# Recognizing a Recombinase with Two Helices: A Minibinder Worked Example

The target is a tyrosine-type recombinase/integrase from an Acidobacteriota bacterium, possibly one domain of it.

Target: MPTESSKTIDQNAKNFLTTSEMKKFLAAARKSRHGVRNFCLMLTAYRHGLRVSELVDIRLKDLDLETGRLYVRRLKGSLSTHQPIEGDELRAIRAWLRERENYPNSSSNYLYLSERGPMTRQSINYLVEQTGKRAKLNFKVNPHMLRHSTGYYLANKGCDTRLIQDYLGHKNITHTVRYTRTAAHRFEGLWR

Starting binder: DILILLKALRRVYDRFSRELGTTDIEELLKNPEFKGQAEWEWEFFFKDMGISFEEFLEKVMRA

Here is the predicted structure of the unmutated complex.
Amino acid sequence: MPTESSKTIDQNAKNFLTTSEMKKFLAAARKSRHGVRNFCLMLTAYRHGLRVSELVDIRLKDLDLETGRLYVRRLKGSLSTHQPIEGDELRAIRAWLRERENYPNSSSNYLYLSERGPMTRQSINYLVEQTGKRAKLNFKVNPHMLRHSTGYYLANKGCDTRLIQDYLGHKNITHTVRYTRTAAHRFEGLWR
Amino acid sequence: DILILLKALRRVYDRFSRELGTTDIEELLKNPEFKGQAEWEWEFFFKDMGISFEEFLEKVMRA
């Protein structure tokens, strides 16, 4: 049956980037003034479906580069998970960490720095919008759209709603369920 | 592209229908796990598009 959904959706309801649009967006991030950082930052946000507040709060200790894992600390009350980091993202992170050593605040525990210290939510919002403009996307891009794009990708890969929900960090999870649903092995291969 | 999102819950619906032995959406919504998944997907993807929960479920059933 042809989908009625395509005719009932407001054309102003653009809430995510398709795979093609995301490729353009990430390429634009790499070409920016702080391209190594910005590419890594945007890729991390997309691959792990991060809210801006979660992205600015990533600590160096949350990374395990030997096993290729990120501890994704979600907002209070939301499911935190350990997630795999695929090879291209690992290479981006390593490249950023090398450049990060030259920043004035390189002793900080926060992963993402500006020349003034750890990056702020305001700076991330600005960078995402400017990256969308540089990518020549015909709509404004905000960080929530990157997180929605993660959900779209996983749906397109054939994941059911429970896996998508757990990966993106949902609210009101019990302590027992957290221990059984947070292990990185559940998410192996999603980005391969 | 919206069809891809609807199919995520459609797969959940198909699984719960087999497990619970019913295709009646109202019966499935009495199951808290199914209801939670349906409400989460609607809230995450469709609420901001102006689609009601009831419209969302109708679209899922047609997917």
């Amino acid at each position: 049956m042809p989908t009625e959904s395509s005719k009932t959706i407001d054309q102003n309801a653009k809430n995510f980037l398709t795979t093609s649009e995301m490729k353009k967006f990430l390429a634009a991030a790499r070409k920016s003034r702080h391209g190594v950082r910005n590419f890594c930052l945007m890729l991390t946000a997309y691959r792990h479906g991060l809210r801006v507040s979660e992205l600015v709060d990533i600590r160096l200790k949350d990374l395990d580069l030997e096993t290729g894992r990120l501890y994704v600390r979600r907002l209070k009350g939301s499911l935190s998970t350990h997630q795999p980091i695929e090879g291209d993202e690992l290479r981006a992170i390593r490249a950023w960490l090398r450049e990060r050593e030259n920043y004035p605040n390189s002793s900080s525990n926060y992963l993402y720095l500006s020349e003034r210290g750890p990056m702020t939510r305001q700076s991330i919002n600005y960078l995402v919008e400017q990256t969308g403009k540089r990518a020549k996307l015909n709509f404004k891009v905000n960080p929530h759209m990157l997180r929605h794009s993660t959900g779209y990708y996983l749906a397109n890969k054939g994941c059911d709603t429970r896996l998508i929900q757990d990966y993106l960090g949902h609210k009101n999870i019990t302590h027992t369920v957290r221990y059984t649903r947070t292990a990185a092995h559940r998410f192996e291969g999603l980005w391969r | 592209d919206i069809l891809i999102l609807l199919k995520a819950l459609r797969r959940v619906y198909d699984r719960f229908s087999r497990e619970l032995g019913t295709t009646d959406i109202e019966e499935l919504l009495k199951n808290p796990e199914f209801k939670g998944q349906a409400e989460w997907e609607w809230e995450f993807f469709f609420k901001d598009m102006g689609i009601s929960f009831e419209e969302f479920l109708e679209k899922v059933m047609r997917a």

All structures and all outcomes described here are computed by models; none has been measured in an experiment.

## Helix 1 beside Y152 and T161

The first step is the substitution L5A. In the starting binder, L5 sits on helix 1 and rests its greasy side chain against the target's Y152. The substitution is predicted to be damaging, and the starting binder remains the current lead. The variant's pose is too uncertain to read contacts for A5. A likely reason is size: alanine offers much less nonpolar surface to Y152.

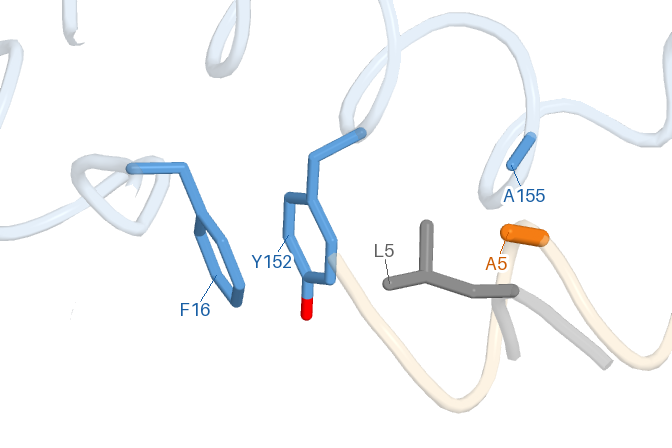
Close-up of L5A, the variant laid onto the earlier design's pose, with the old side chain gray, the new one orange and the target's F16, Y152 and A155 blue. Throughout, dashed lines are the polar contacts of just the one model drawn; some don't hold up in repeat predictions, and the text doesn't count them.

The second step, V12T, lies further along helix 1, where V12 makes a nonpolar contact with the target's T161. This substitution is computed to be favorable, and the variant becomes the current lead. T12 now forms a hydrogen bond with T161. Valine's side chain cannot do this, which probably accounts for the gain.

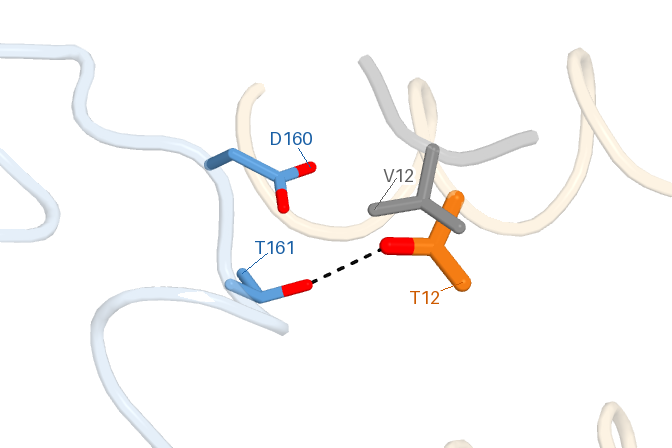
Close-up of V12T beside the target's D160 and T161.

## Helix 3 across D160, T161 and R162

The third step joins I4M + Q37R + E41F. On helix 1, I4 lies against the target's N156. On helix 3, Q37 and E41 both hydrogen-bond to the target's T161, and E41 also lies against it. Predicted binding is greatly improved, and all three substitutions are carried forward. M4 keeps the N156 contact, and F41 lies against T161. R37 holds its hydrogen bond to T161 and adds a salt bridge with the target's D160, though it also sits near the positively charged R162. Elsewhere, the binder's D1 gains a backbone hydrogen bond to Y152, R11 reaches G158 and W40 reaches H170, while F44 leaves G151. The new charge pairing with D160 is a plausible contributor, but the three substitutions share the credit.

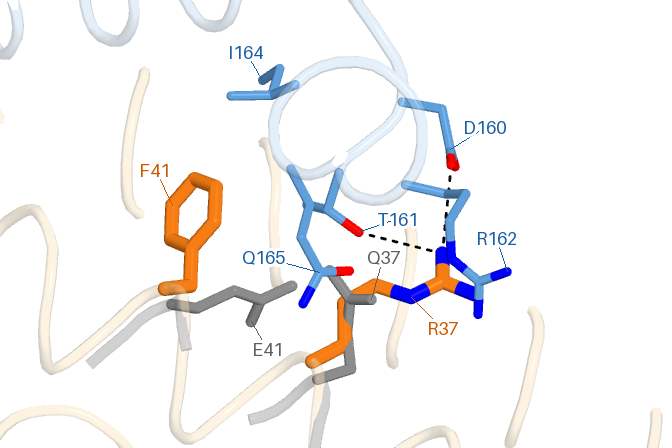
Close-up of Q37R and E41F beside the target's D160, T161, R162, I164 and Q165.

The fourth step, M4I + T12V + R37Q, restores three starting residues and leaves F41 in place. It puts at stake M4's contact with N156, T12's hydrogen bond to T161, and R37's links to D160, T161 and R162. The combination is strongly disfavored by the calculation, so the current lead stands. I4 still meets N156 and V12 still touches T161, but Q37 keeps only R162, and the binder's R11 loses its contacts with G158. Losing polar and charged partners at 12 and 37 may explain the drop, though the shares cannot be separated.

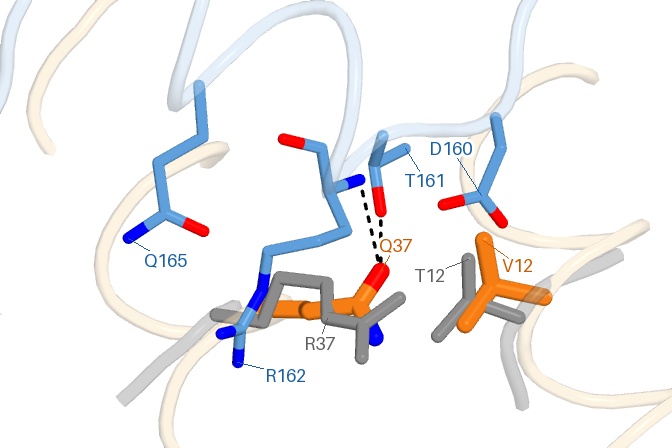
Close-up of R37Q and T12V beside the target's D160, T161, R162 and Q165.

The fifth step isolates position 37 with R37S, replacing the residue that bridges to D160 and hydrogen-bonds to T161. By itself, this substitution is predicted to be severely damaging, and the lead is kept. S37 makes only marginal contact with T161 and Q165, although the binder's E33 now also lies against R162. Serine is short and uncharged, so it probably cannot replace arginine's pairing with D160.

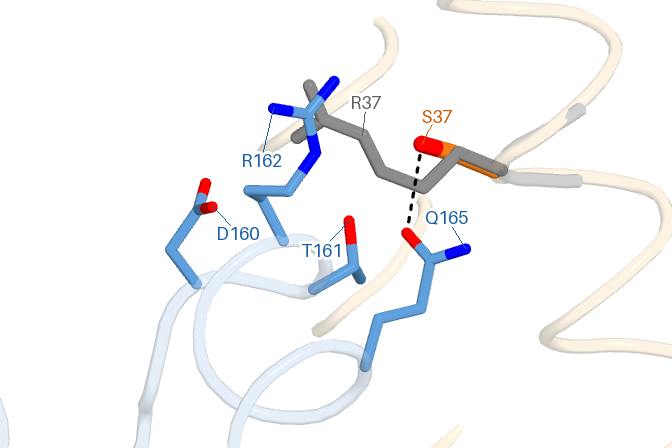
Close-up of R37S beside the target's D160, T161, R162 and Q165.

The sixth step is R15N + E33N + R37Y. In the current lead, R15 on helix 1 and R37 on helix 3 both form salt bridges with the target's D160, while E33 forms one with R162. Predicted binding is sharply reduced, and the lead does not change. N15 grazes D160 and R162, N33 has no lasting contact, and Y37 lies against R162 and Q165. All three salt bridges are gone, a likely reason for the loss, although no single substitution can be blamed.

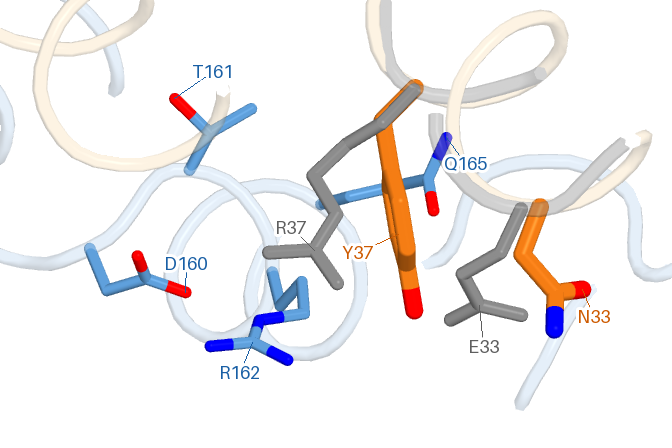
Close-up of R37Y and E33N beside the target's D160, T161, R162 and Q165.

## The ends of helices 1 and 3

The seventh step is A8L + F45Y + M49R. A8 makes slight contact with the target's A155 and T161. F45 lies against G151 and makes a backbone hydrogen bond to the target's N15, which M49 also touches. The set is computed to be highly unfavorable and is not carried forward. Yet L8 lies firmly against A155 and T161, Y45 hydrogen-bonds to the backbones of H148 and Y152, and R49 hydrogen-bonds to N15 and the backbone of A13. Against these gains, L5 loses Y152 and R11 loses G158. The contacts alone do not settle why the result is so poor.

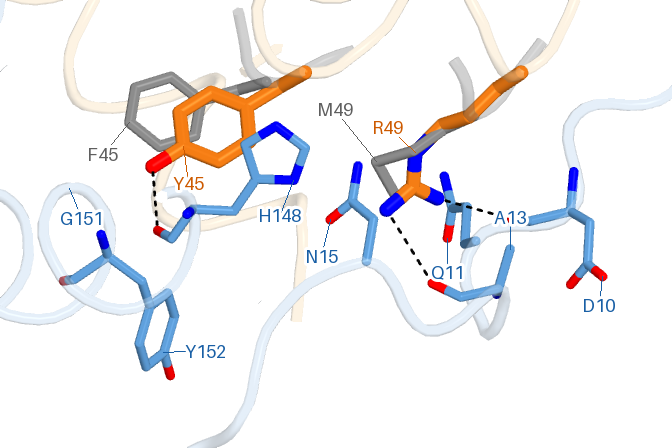
Close-up of F45Y and M49R beside the target's D10, Q11, A13, N15, H148, G151 and Y152.

The eighth step, I2P, changes a helix 1 residue with no lasting contact to the target. Predicted binding is essentially unchanged, and the current lead is retained. P2 makes no lasting contact either. Around it, L5 gains A155 and F41 gains I164, while R11 loses G158 and E33 loses its salt bridge with R162. The flat result may simply reflect a position that does not engage the target directly.

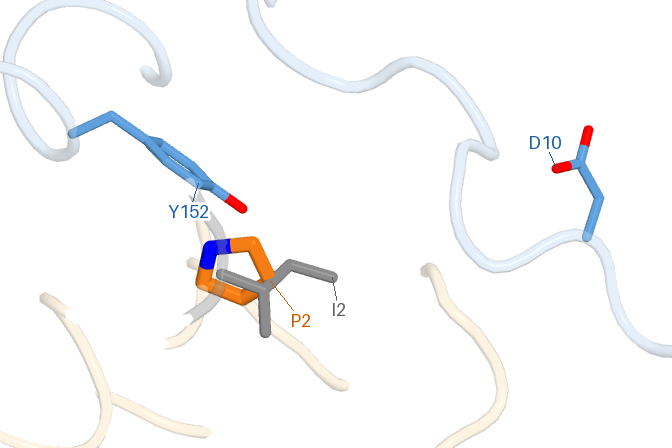
Close-up of I2P beside the target's D10 and Y152.

## Both helices around N156, T161 and G158

The ninth step is M4V + R37Q + F41L. M4 contacts N156, R37 bridges to D160 and hydrogen-bonds to T161, and F41 lies against T161. The combination is disfavored by the calculation, leaving the lead in place. V4 touches Y152, A155 and N156, but Q37 retains only contacts with T161 and R162, and L41 loses its lasting contact. The binder's R11 finds the backbone of C159, and F45 finds Y152. The missing charge pair at 37 is one likely cause, but the loss belongs to the group.

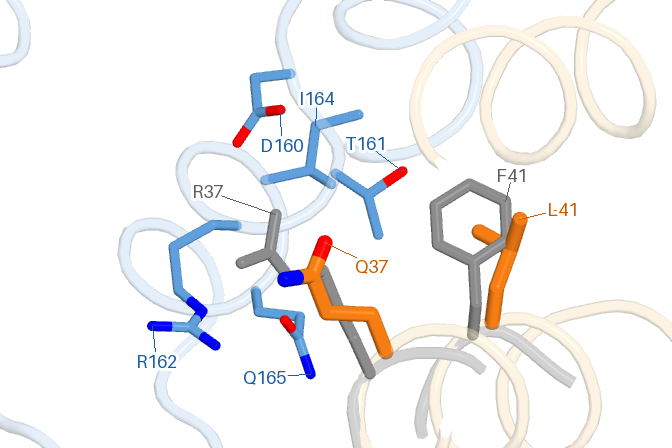
Close-up of R37Q and F41L beside the target's D160, T161, R162, I164 and Q165.

The tenth step tests R11I alone. R11's side chain hydrogen-bonds to the backbone of the target's G158 and also lies against that residue. The substitution is predicted to be damaging and is set aside. I11 has no lasting contact. L5 trades Y152 for A155, F41 gains I164 and F45 gains Y152, while D1's hydrogen bond to Y152 and R37's salt bridge with D160 disappear. Isoleucine's side chain cannot hydrogen-bond, which fits the direct loss at G158.

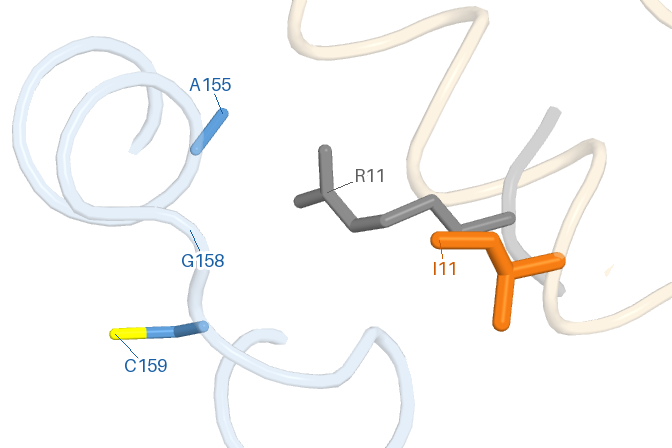
Close-up of R11I beside the target's A155, G158 and C159.

## W40 and F44 on the helix 3 face

The eleventh step is W40I. On helix 3, W40 spreads over the target's I164, Q165, L168 and H170. This one substitution is computed to be strongly unfavorable, and W40 stays in the lead. The new pose is too uncertain to assign contacts to I40. Isoleucine is smaller and not aromatic, so it probably cannot cover the same surface.

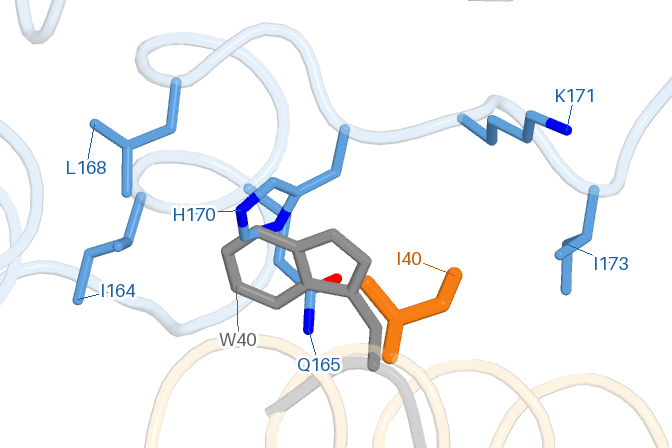
Close-up of W40I beside the target's I164, Q165, L168, H170, K171 and I173.

The twelfth step joins R11S + W40L + F44K. R11 holds G158, W40 covers the I164 to H170 stretch, and F44 lies against the target's R147, H148 and L168. Predicted binding is heavily reduced, and nothing is carried forward. None of the new contacts can be read with confidence. K44 would place a positive charge where the target already has R147, a plausible penalty within a shared loss.

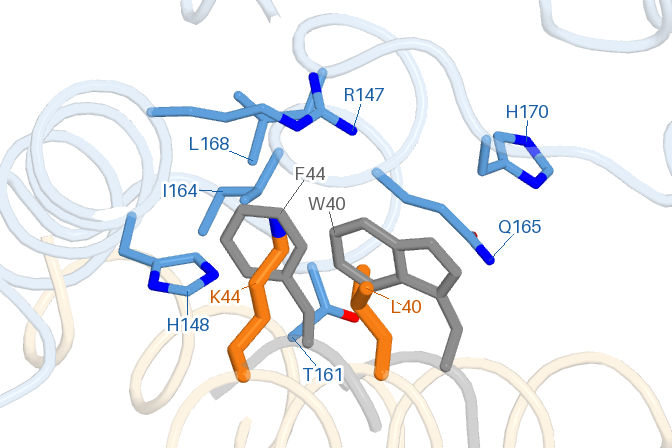
Close-up of W40L and F44K, the variant laid onto the earlier design's pose, beside the target's R147, H148, T161, I164, Q165, L168 and H170.

The thirteenth step is L5N + F41W + F44H. L5 rests on Y152, F41 on T161, and F44 on R147, H148 and L168. The trio is predicted to be severely damaging, so the lead holds. Again, the pose is too uncertain to describe new contacts. Polar side chains replace nonpolar ones at 5 and 44, which may weaken those contacts, but the effect of F41W cannot be separated.

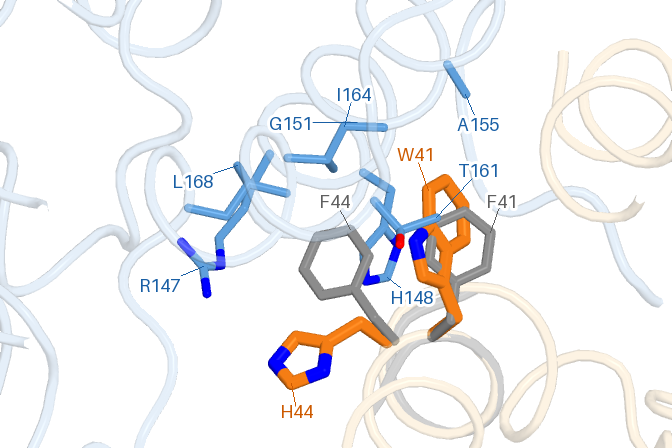
Close-up of F44H and F41W, the variant laid onto the earlier design's pose, beside the target's R147, H148, G151, A155, T161, I164 and L168.

## R37 and its helix 3 neighbors

The fourteenth step is R37Q + F44I + D48N. R37 links to D160 and T161, F44 covers R147, H148 and L168, and D48 has no lasting contact. The set is strongly disfavored by the calculation and is dropped. Q37 keeps only the T161 hydrogen bond. I44 touches H148 and makes a backbone hydrogen bond to the target's N15, while N48 grazes N12, A13 and N15. D1 also loses its hydrogen bond to Y152. The lost charge pair at 37 and the smaller side chain at 44 both fit the result.

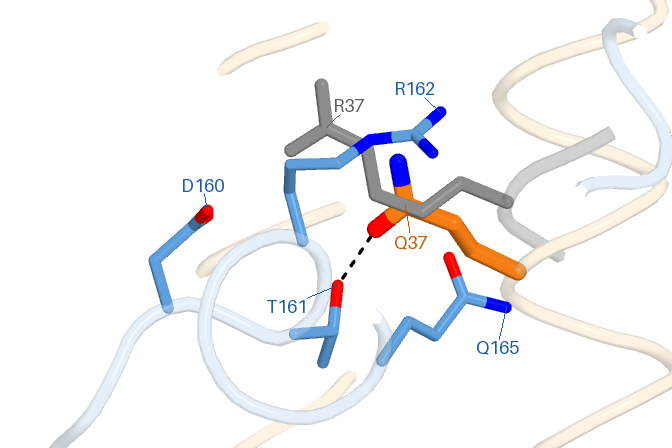
Close-up of R37Q beside the target's D160, T161, R162 and Q165.

The fifteenth step is E33Y + R37E + M49V. E33 pairs with R162, R37 pairs with D160, and M49 touches the target's N15. Predicted binding is again much reduced, and the lead is unchanged. E37 now forms a salt bridge with R162 and keeps its hydrogen bond to T161. Y33 has no lasting contact, and V49 touches A13. The binder also loses R11's contact with G158, R15's salt bridge with D160 and F45's backbone hydrogen bond to N15. At 37, a negative side chain cannot pair with the negative D160, a likely part of the loss.

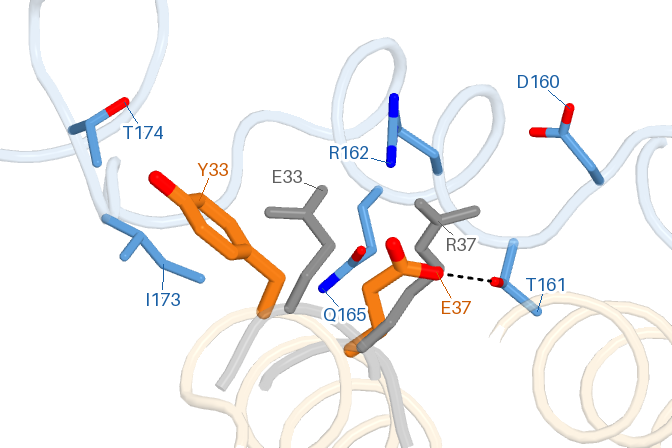
Close-up of R37E and E33Y beside the target's D160, T161, R162, Q165, I173 and T174.

## Helix 1 near C159, and position 35

The sixteenth step is A8S + L9F + K35R. A8 and L9 only graze the target, A8 at A155 and T161 and L9 at T161, while K35 on helix 3 has no lasting contact. The combination is computed to be favorable, and all three substitutions enter the current lead. S8 adds a marginal touch on C159; F9 and R35 behave much as their predecessors did. F44 gains G151, yet R11 loses its contacts with G158 and F45 its backbone hydrogen bond to N15. These contacts do not explain the improvement.

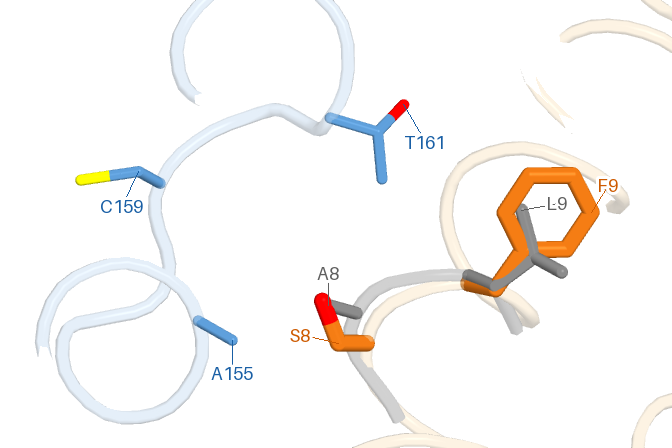
Close-up of A8S and L9F beside the target's A155, C159 and T161.

## The complete interface

The sixteenth step's variant is the best design overall, and its binding is predicted to be far better than the starting binder's. It carries I4M, A8S, L9F, V12T, K35R, Q37R and E41F.

Final binder: DILMLLKSFRRTYDRFSRELGTTDIEELLKNPEFRGRAEWFWEFFFKDMGISFEEFLEKVMRA

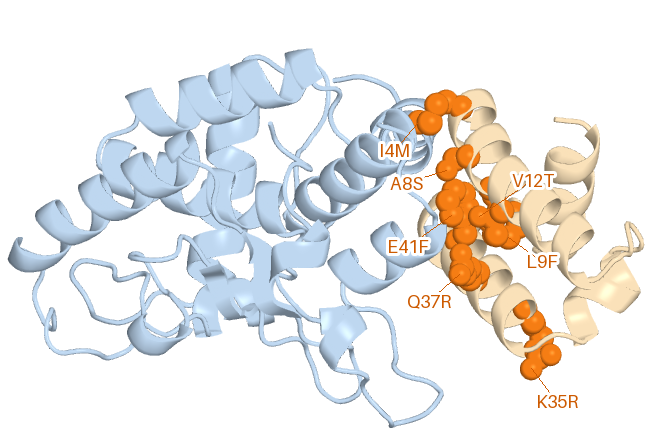
The whole final complex, with the target pale blue, the binder pale orange and the side chains that differ from the start shown as orange spheres.

## What this target wants from a binder

The predictions favor a nonpolar surface flanked by well-matched charges. On helix 3, W40 should stay a tryptophan over I164, Q165, L168 and H170, since W40I alone is strongly unfavorable. F44 looks best kept as a phenylalanine beside R147, H148 and L168: lysine, histidine and isoleucine all appear in losing sets, though never alone. Phenylalanine at 41 also belongs to the lead, with leucine and tryptophan tested only in losing combinations.

Position 37 wants arginine, which can pair with D160. Serine alone costs a great deal, and glutamine, tyrosine and glutamate all appear in groups that lose. R15 opposite D160 and E33 opposite R162 extend this charge matching, but their separate worth is untested.

On helix 1, the calculations favor leucine at 5 over alanine and threonine at 12 over valine. Methionine at 4 is a reasonable choice, but its effect is never isolated. R11 is better than isoleucine, yet the final design improves without R11's contacts to G158, so that contact may not be essential. The benefit of S8, F9 and R35 is known only as a group. Above all, the predictions advise against trimming L5 or W40, or giving up the positive charge at 37; and as the seventh step shows, added contacts do not guarantee a better design.